Interviewer: The starting design is an 81-residue minibinder against a nucleotidyltransferase from unclassified Candidatus Margulisiibacteriota.

Target: MQTPHQIQLDNFKNSFDRLVEVLERNIEDDDIVLDATIQRFEFTFENSWKTIKLVLKDQGIECLSPRECIKQAFRYGWILDEDTFLNLLEARNLTSHTYAKPIALTVYRTIKQNASAFEYLYKKIRELYL

Starting binder: DSEEEEELEKLLEELENLIRAARLAVKQIGSSNSGEIEEELDAIEEMVKAAAEEGNSEQLEELKEILIAMLEALQEEQEQQ

Predicted structure:
Amino acid sequence: MQTPHQIQLDNFKNSFDRLVEVLERNIEDDDIVLDATIQRFEFTFENSWKTIKLVLKDQGIECLSPRECIKQAFRYGWILDEDTFLNLLEARNLTSHTYAKPIALTVYRTIKQNASAFEYLYKKIRELYL
Amino acid sequence: DSEEEEELEKLLEELENLIRAARLAVKQIGSSNSGEIEEELDAIEEMVKAAAEEGNSEQLEELKEILIAMLEALQEEQEQQ
């Protein structure tokens, strides 16, 4: 029987693995690679902060926005660098405007440079439930 | 008319998002000239506000071209890191 934590952790891990898979591709091969990267990033980012929110709720703390959840996760040591995740948040906010190629490329490079922050977060949260 | 106002609103939204993208790109570079680039973005943002108040869509289009060129230069610098 899976707990809500285990289900959300699995969702987070699965979306992150799919993001990593497409980041190994070359965006010069096809615009589809760029679009897929952005879409999979959106899922991964949403799962990352929903995972933080769920874990904080178990500790009696509620965060009502991705930004607030990120700040709390940093305070608890689950995020190594708060600015890295705040930059990922800004990239997430720009994803609805990636119809402009220069914006899409900025978002892509932000994702590629900072995606390891999702892995660090996943591992820290997973340790809480071992 | 409402069509012209809608087109101006779209142009302003594009400019706002280009500025946000440029600021994000500057944060990724972390170079010694990032403060100078941030000051230039501040100045461009002020020029966008002034042109918008005047309804000067020609100047807004010129600022858009400047921002796109800045983003391309920032992306090239990111590749060197």

How does it sit?

Designer: Every structure and binding verdict here is predicted, not measured. On binder helix 1, Leu24 nestles among target Asn87, Glu90, Ala91, Thr106 and Thr110. Binder Leu18 and Ala21 cover target Ile103, and binder Arg20 forms a salt bridge with target Glu90. Binder Asn17 and Gln28 hydrogen-bond to target His97 and Asn114, respectively. Helix 3 lays Leu71, Gln75, Gln78 and Glu79 along the target helix bearing Pro102 and Arg109.

Interviewer: Do the binder substitutions p.Glu13Thr and p.Leu24Ala weaken or strengthen its grip?

Designer: They greatly weaken the predicted grip, leaving no reliable pose. Binder Glu13 only grazes target His97, so the likelier cause is trimming the well-surrounded leucine to a methyl group.

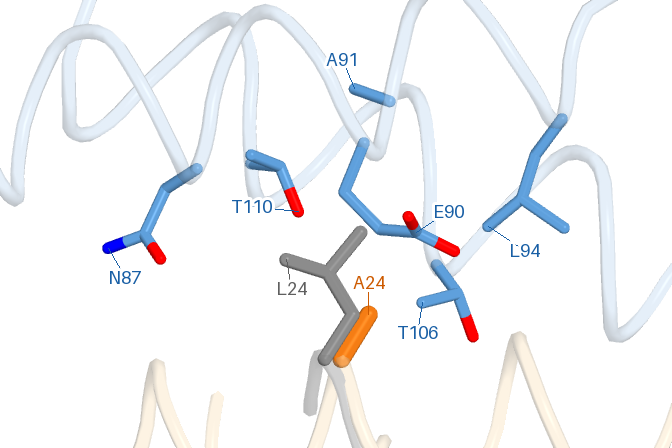
Binder p.Leu24Ala near target Glu90, Ala91 and Thr110, with the old side chain gray, the new one orange and target residues blue. Each close-up shows one of several predicted models, with close polar atoms joined by dashes; the text follows the consensus of the predictions, so the two can differ.

Interviewer: Is p.Ala69Pro affinity-enhancing, affinity-reducing or neutral?

Designer: Affinity-enhancing in the prediction, so this candidate becomes the incumbent, the design later substitutions build on. Neither residue steadily touches the target, and proline usually strains a helix; the contacts don't explain the gain.

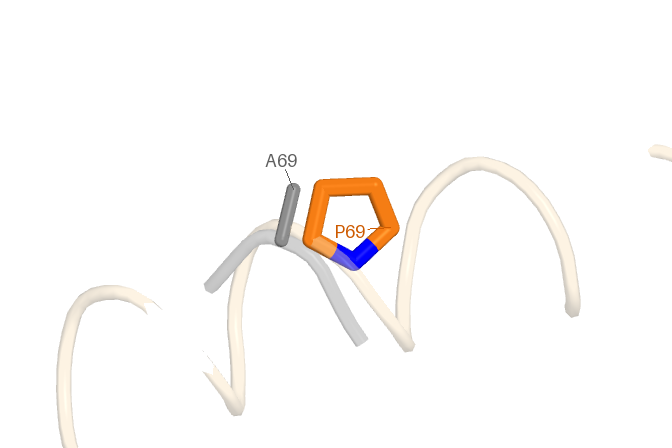
Binder p.Ala69Pro, with no target residue near enough to draw.

Interviewer: Does p.Asn17Tyr with p.Leu24Ser enhance affinity over the incumbent?

Designer: No, predicted affinity is sharply diminished, and the binder's placement is uncertain. Small, polar serine probably cannot replace leucine's packing, while tyrosine may crowd target His97, the asparagine's hydrogen-bond partner.

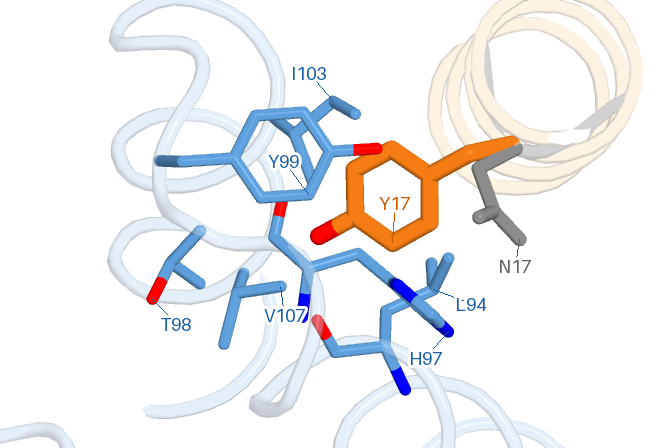
Binder p.Asn17Tyr, overlaid on the earlier pose, near target Leu94, His97 and Tyr99.

Interviewer: What's the verdict on p.Asn17Ala, p.Gln28Met and p.Glu38Lys?

Designer: Favorable: stronger predicted binding, and all three carry forward. Binder Ala17 rests on target His97 without the former hydrogen bond, and binder Glu13 joins it there. Binder Met28 trades a hydrogen bond to target Asn114 for packing against Asn87 and Thr110. Lys38, on binder helix 2, makes no lasting contact. Nonpolar packing may repay the loss of surrounding water better than those bonds, but no substitution earns individual credit.

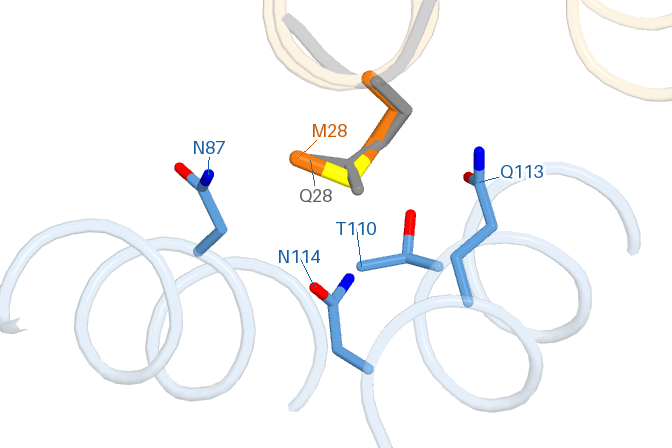
Binder p.Gln28Met beside target Asn87, Thr110, Gln113 and Asn114.

Interviewer: Suppose the binder takes p.Glu14Lys, p.Arg20Asp and p.Leu71Ile. Gain, loss or no real change?

Designer: A predicted loss. Binder Asp20 forfeits arginine's salt bridge to target Glu90 and most contact with Leu94, though binder Lys27 now pairs with that glutamate. Binder Ile71 only skims target Pro102, and binder Lys14 loses a faint touch on target Tyr99. Swapping a long cation for a short acid near a glutamate plausibly contributes.

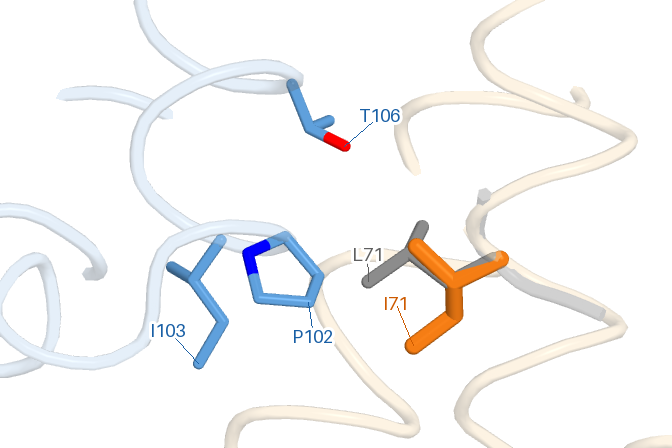
Binder p.Leu71Ile beside target Pro102, Ile103 and Thr106.

Interviewer: Should I expect p.Arg20Ile, p.Ala21His and p.Leu24Phe to leave binding intact or change it?

Designer: Expect a large change for the worse, with no dependable pose. Isoleucine cannot form the salt bridge, and the two rings may overfill the space around target Ile103, Thr106 and Thr110.

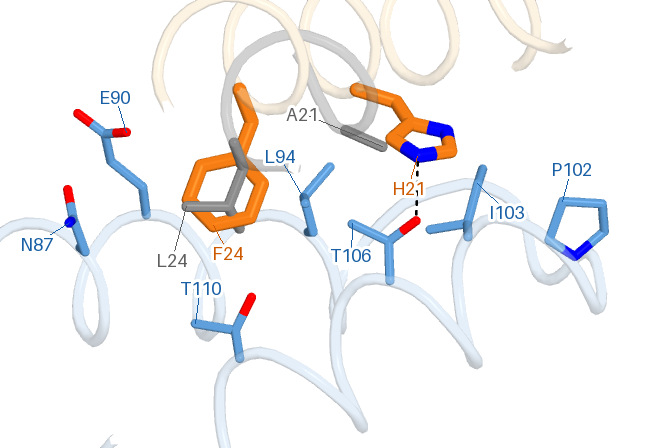
Binder p.Leu24Phe and p.Ala21His near target Glu90, Ile103, Thr106 and Thr110.

Interviewer: Do p.Ala17Arg and p.Leu24Ile loosen or tighten the grip?

Designer: They loosen it severely in the prediction, which settles on no clear arrangement. Arginine may be too large beside target His97, or isoleucine may fit leucine's site poorly; this candidate cannot separate them.

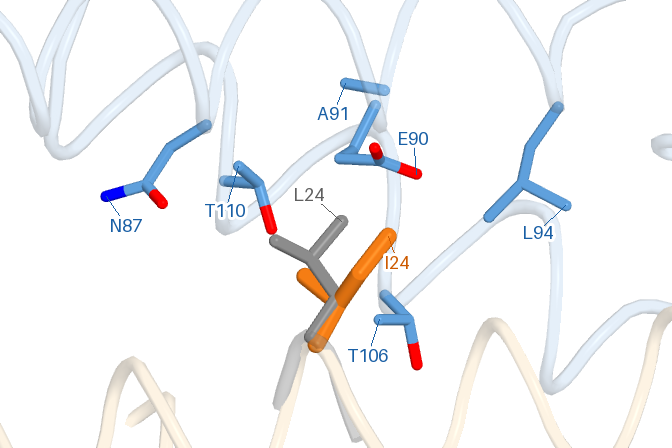
Binder p.Leu24Ile among target Asn87, Glu90, Ala91 and Thr110.

Interviewer: How would you classify p.Leu24Arg with p.Ala25Ile and p.Glu72Gly?

Designer: Strongly affinity-reducing, as modelled, with no trustworthy pose. Arginine may force charge into a snug site, and isoleucine may crowd target Thr106. Glycine removes a side chain resting on target Pro102 and could loosen binder helix 3.

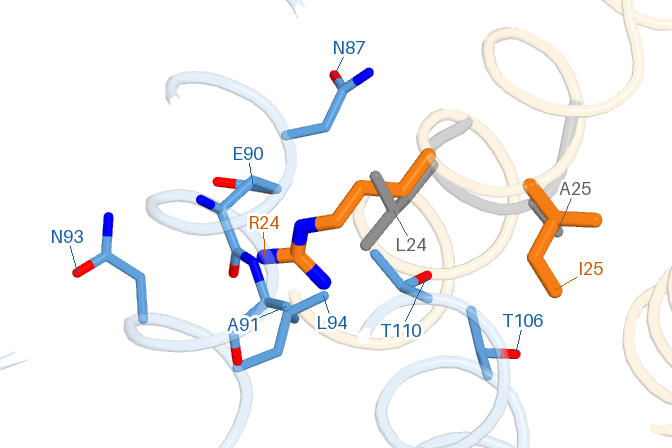
Binder p.Leu24Arg and p.Ala25Ile, overlaid on the earlier pose, near target Glu90, Thr106 and Thr110.

Interviewer: Does p.Leu24Ile alone enhance affinity over the incumbent?

Designer: No, computed affinity is greatly diminished. Isoleucine keeps target Glu90 and Thr110 but loses Asn87, Ala91 and Thr106. Binder Met28 also leaves target Thr110, while binder Lys27 gains a hydrogen bond to target Asn87. Leucine and isoleucine are equally large and similarly hydrophobic, so shape appears decisive: branching next to the backbone probably fills this site poorly.

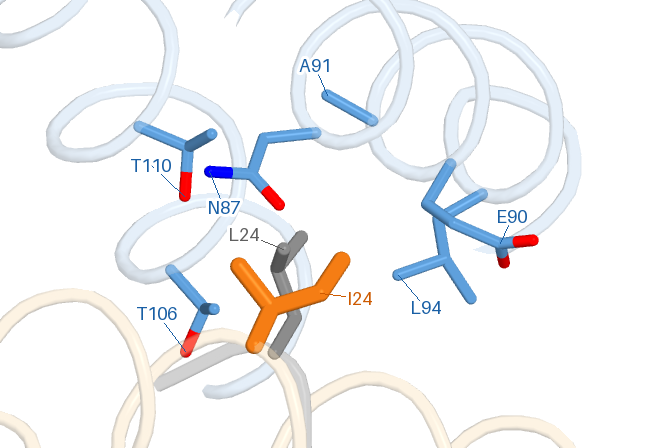
Binder p.Leu24Ile facing target Asn87, Glu90, Ala91, Thr106 and Thr110.

Interviewer: What's the verdict on p.Ala17Leu with p.Leu71Asp?

Designer: Indifferent: no real change in predicted binding, so the incumbent stays. The new residues still meet target His97 and Pro102, respectively. Binder Gln75 gains hydrogen bonds to target Arg109, while binder Glu13 leaves the histidine. Both positions seem tolerant, though opposing effects could cancel.

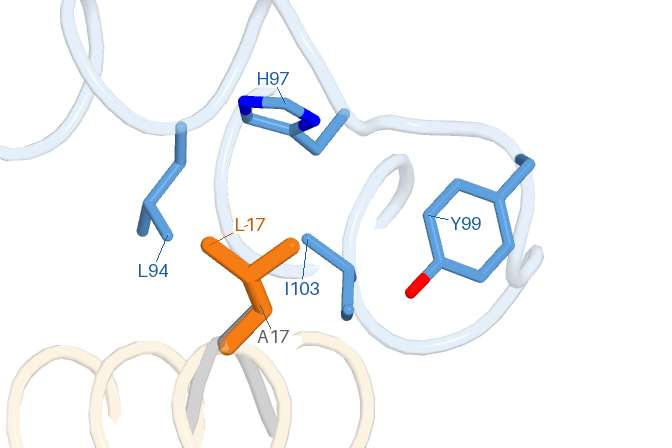
Binder p.Ala17Leu near target Leu94, His97, Tyr99 and Ile103.

Interviewer: Say the binder carries p.Leu24Gln, p.Met28Phe and p.Glu79Gln. Gain, loss or neither?

Designer: A large predicted loss. Binder Gln24 hydrogen-bonds to target Thr110 and the Asn87 backbone but loses Ala91. Binder Phe28 shifts toward target Arg109 and Gln113, binder Gln78 loses its hydrogen bond to that glutamine, and binder Gln79 gives up the salt bridge to that arginine. New polar bonds apparently cannot replace the lost packing and charge pairing.

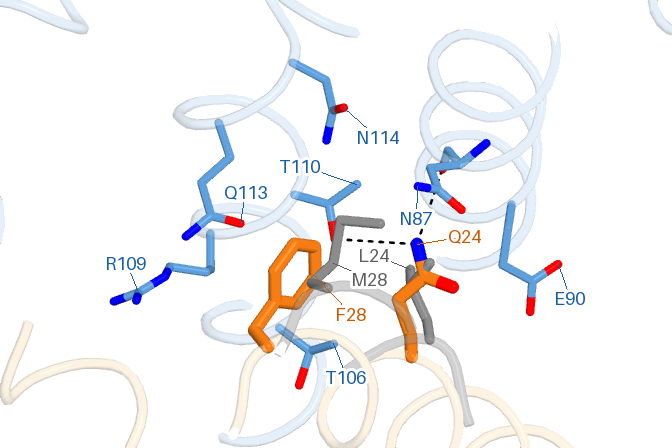
Binder p.Leu24Gln and p.Met28Phe near target Asn87, Arg109, Thr110 and Gln113.

Interviewer: Should p.Leu18Phe leave binding intact or change it?

Designer: Leave it intact, by prediction, and the incumbent stands. The ring keeps target Ile103 and also reaches Pro102, while the backbone of binder Gln75 bonds to target Arg109. Additional contact does not guarantee improvement.

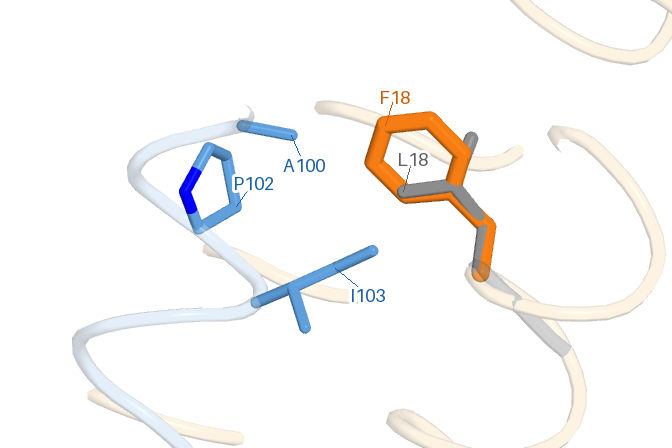
Binder p.Leu18Phe beside target Ala100, Pro102 and Ile103.

Interviewer: Does p.Met28Ser weaken or strengthen the grip?

Designer: It weakens the modelled grip. Serine hydrogen-bonds to target Gln113 but abandons methionine's packing against Asn87 and Thr110, and binder Gln78 loses its own bond to that glutamine. This suggests a longer, nonpolar side chain suits the position.

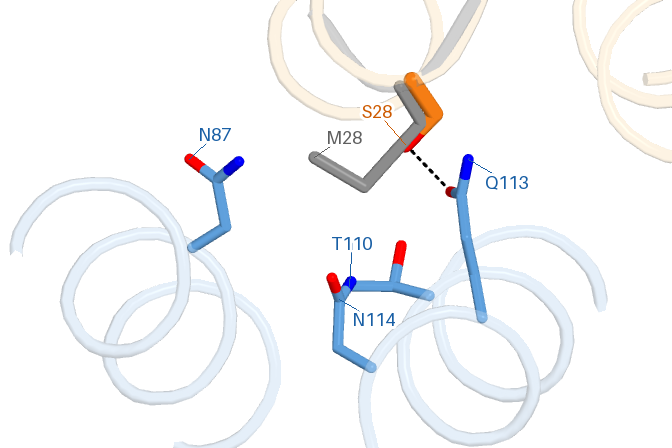
Binder p.Met28Ser near target Asn87, Thr110 and Gln113.

Interviewer: Is p.Glu14Lys with p.Ala21Pro enhancing, reducing or neutral?

Designer: Strongly affinity-reducing in the prediction, with no convincing pose. Binder Glu14 merely brushes target Tyr99, whereas binder Ala21 sits against target Ile103 and Thr106. Proline could distort helix 1 at that contact, though the charge reversal may contribute.

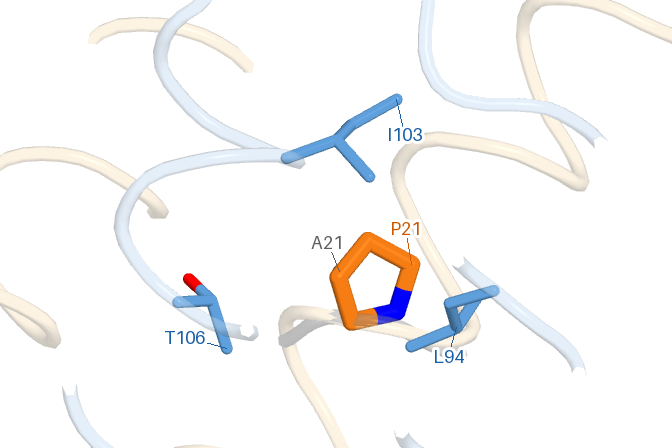
Binder p.Ala21Pro facing target Leu94, Ile103 and Thr106.

Interviewer: Do p.Ala17Asn and p.Ile68Asn enhance affinity over the incumbent?

Designer: No, predicted affinity is diminished. Binder Asn17 restores the hydrogen bond to target His97, but binder Glu13 loses contact there. Binder Asn68 lacks isoleucine's light touch on target Pro102. Either substitution could be responsible.

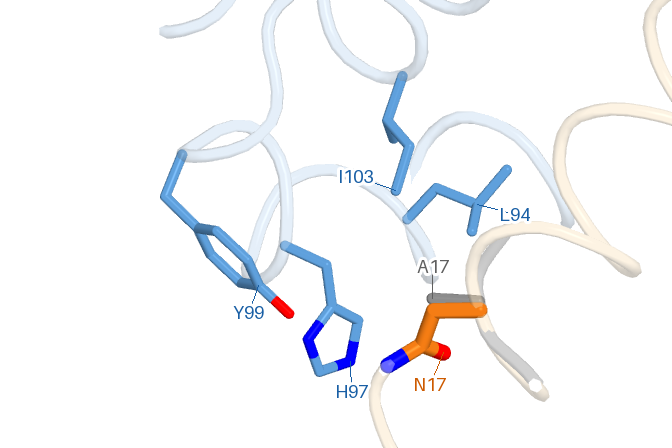
Binder p.Ala17Asn near target Leu94, His97 and Tyr99.

Interviewer: What's the verdict on p.Asp42Asn with p.Gln75Leu?

Designer: Favorable: stronger predicted binding, and a new incumbent. Where binder Gln75 leans on target Leu105, the leucine spans Pro102, Leu105 and Thr106, and its backbone hydrogen-bonds to target Arg109. Binder Met28 gains a backbone bond to target Gln113. Binder position 42 makes no steady contact either way, so better nonpolar coverage is the likely reason, although it is not isolated.

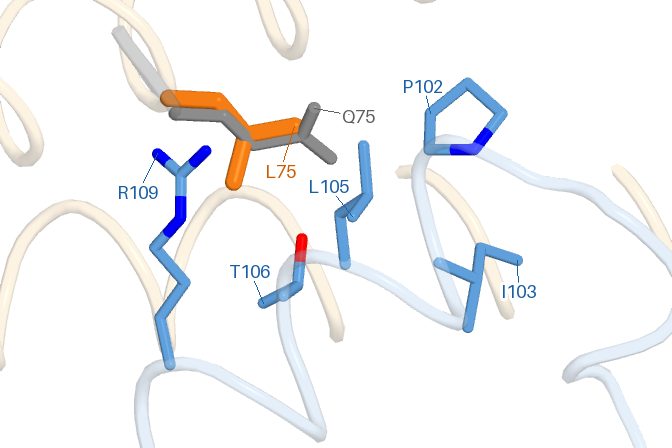
Binder p.Gln75Leu beside target Pro102, Leu105, Thr106 and Arg109.

Interviewer: Which design is best overall?

Designer: This incumbent, carrying p.Asn17Ala, p.Gln28Met, p.Glu38Lys, p.Asp42Asn, p.Ala69Pro and p.Gln75Leu. Its predicted binding is far better than the starting design's, and its interface is modelled with confidence.

Final binder: DSEEEEELEKLLEELEALIRAARLAVKMIGSSNSGEIKEELNAIEEMVKAAAEEGNSEQLEELKEILIPMLEALLEEQEQQ

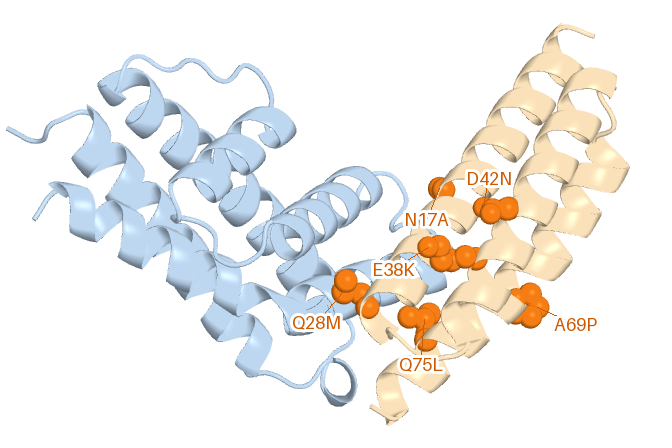
The whole final complex, target pale blue and binder pale orange, with side chains that differ from the start as orange spheres.

Interviewer: What does this target want from a binder?

Designer: The predictions favor binder Leu24 above all: every candidate replacing it fares far worse, even with isoleucine as the sole change. They also favor nonpolar packing from binder Met28 on target Asn87 and Thr110, and probably from binder Leu75 across target Pro102, Leu105 and Thr106.

Combined substitutions suggest, less firmly, keeping binder Ala21 small and preserving the salt bridges from binder Arg20 and Glu79 to target Glu90 and Arg109. Binder positions 17, 18 and 71 appear more forgiving, with alanine or leucine suiting 17 and leucine or phenylalanine suiting 18. The predictions discourage proline in the contact face of helix 1, an acid at binder position 20, and trading well-fitted nonpolar packing for hydrogen bonds.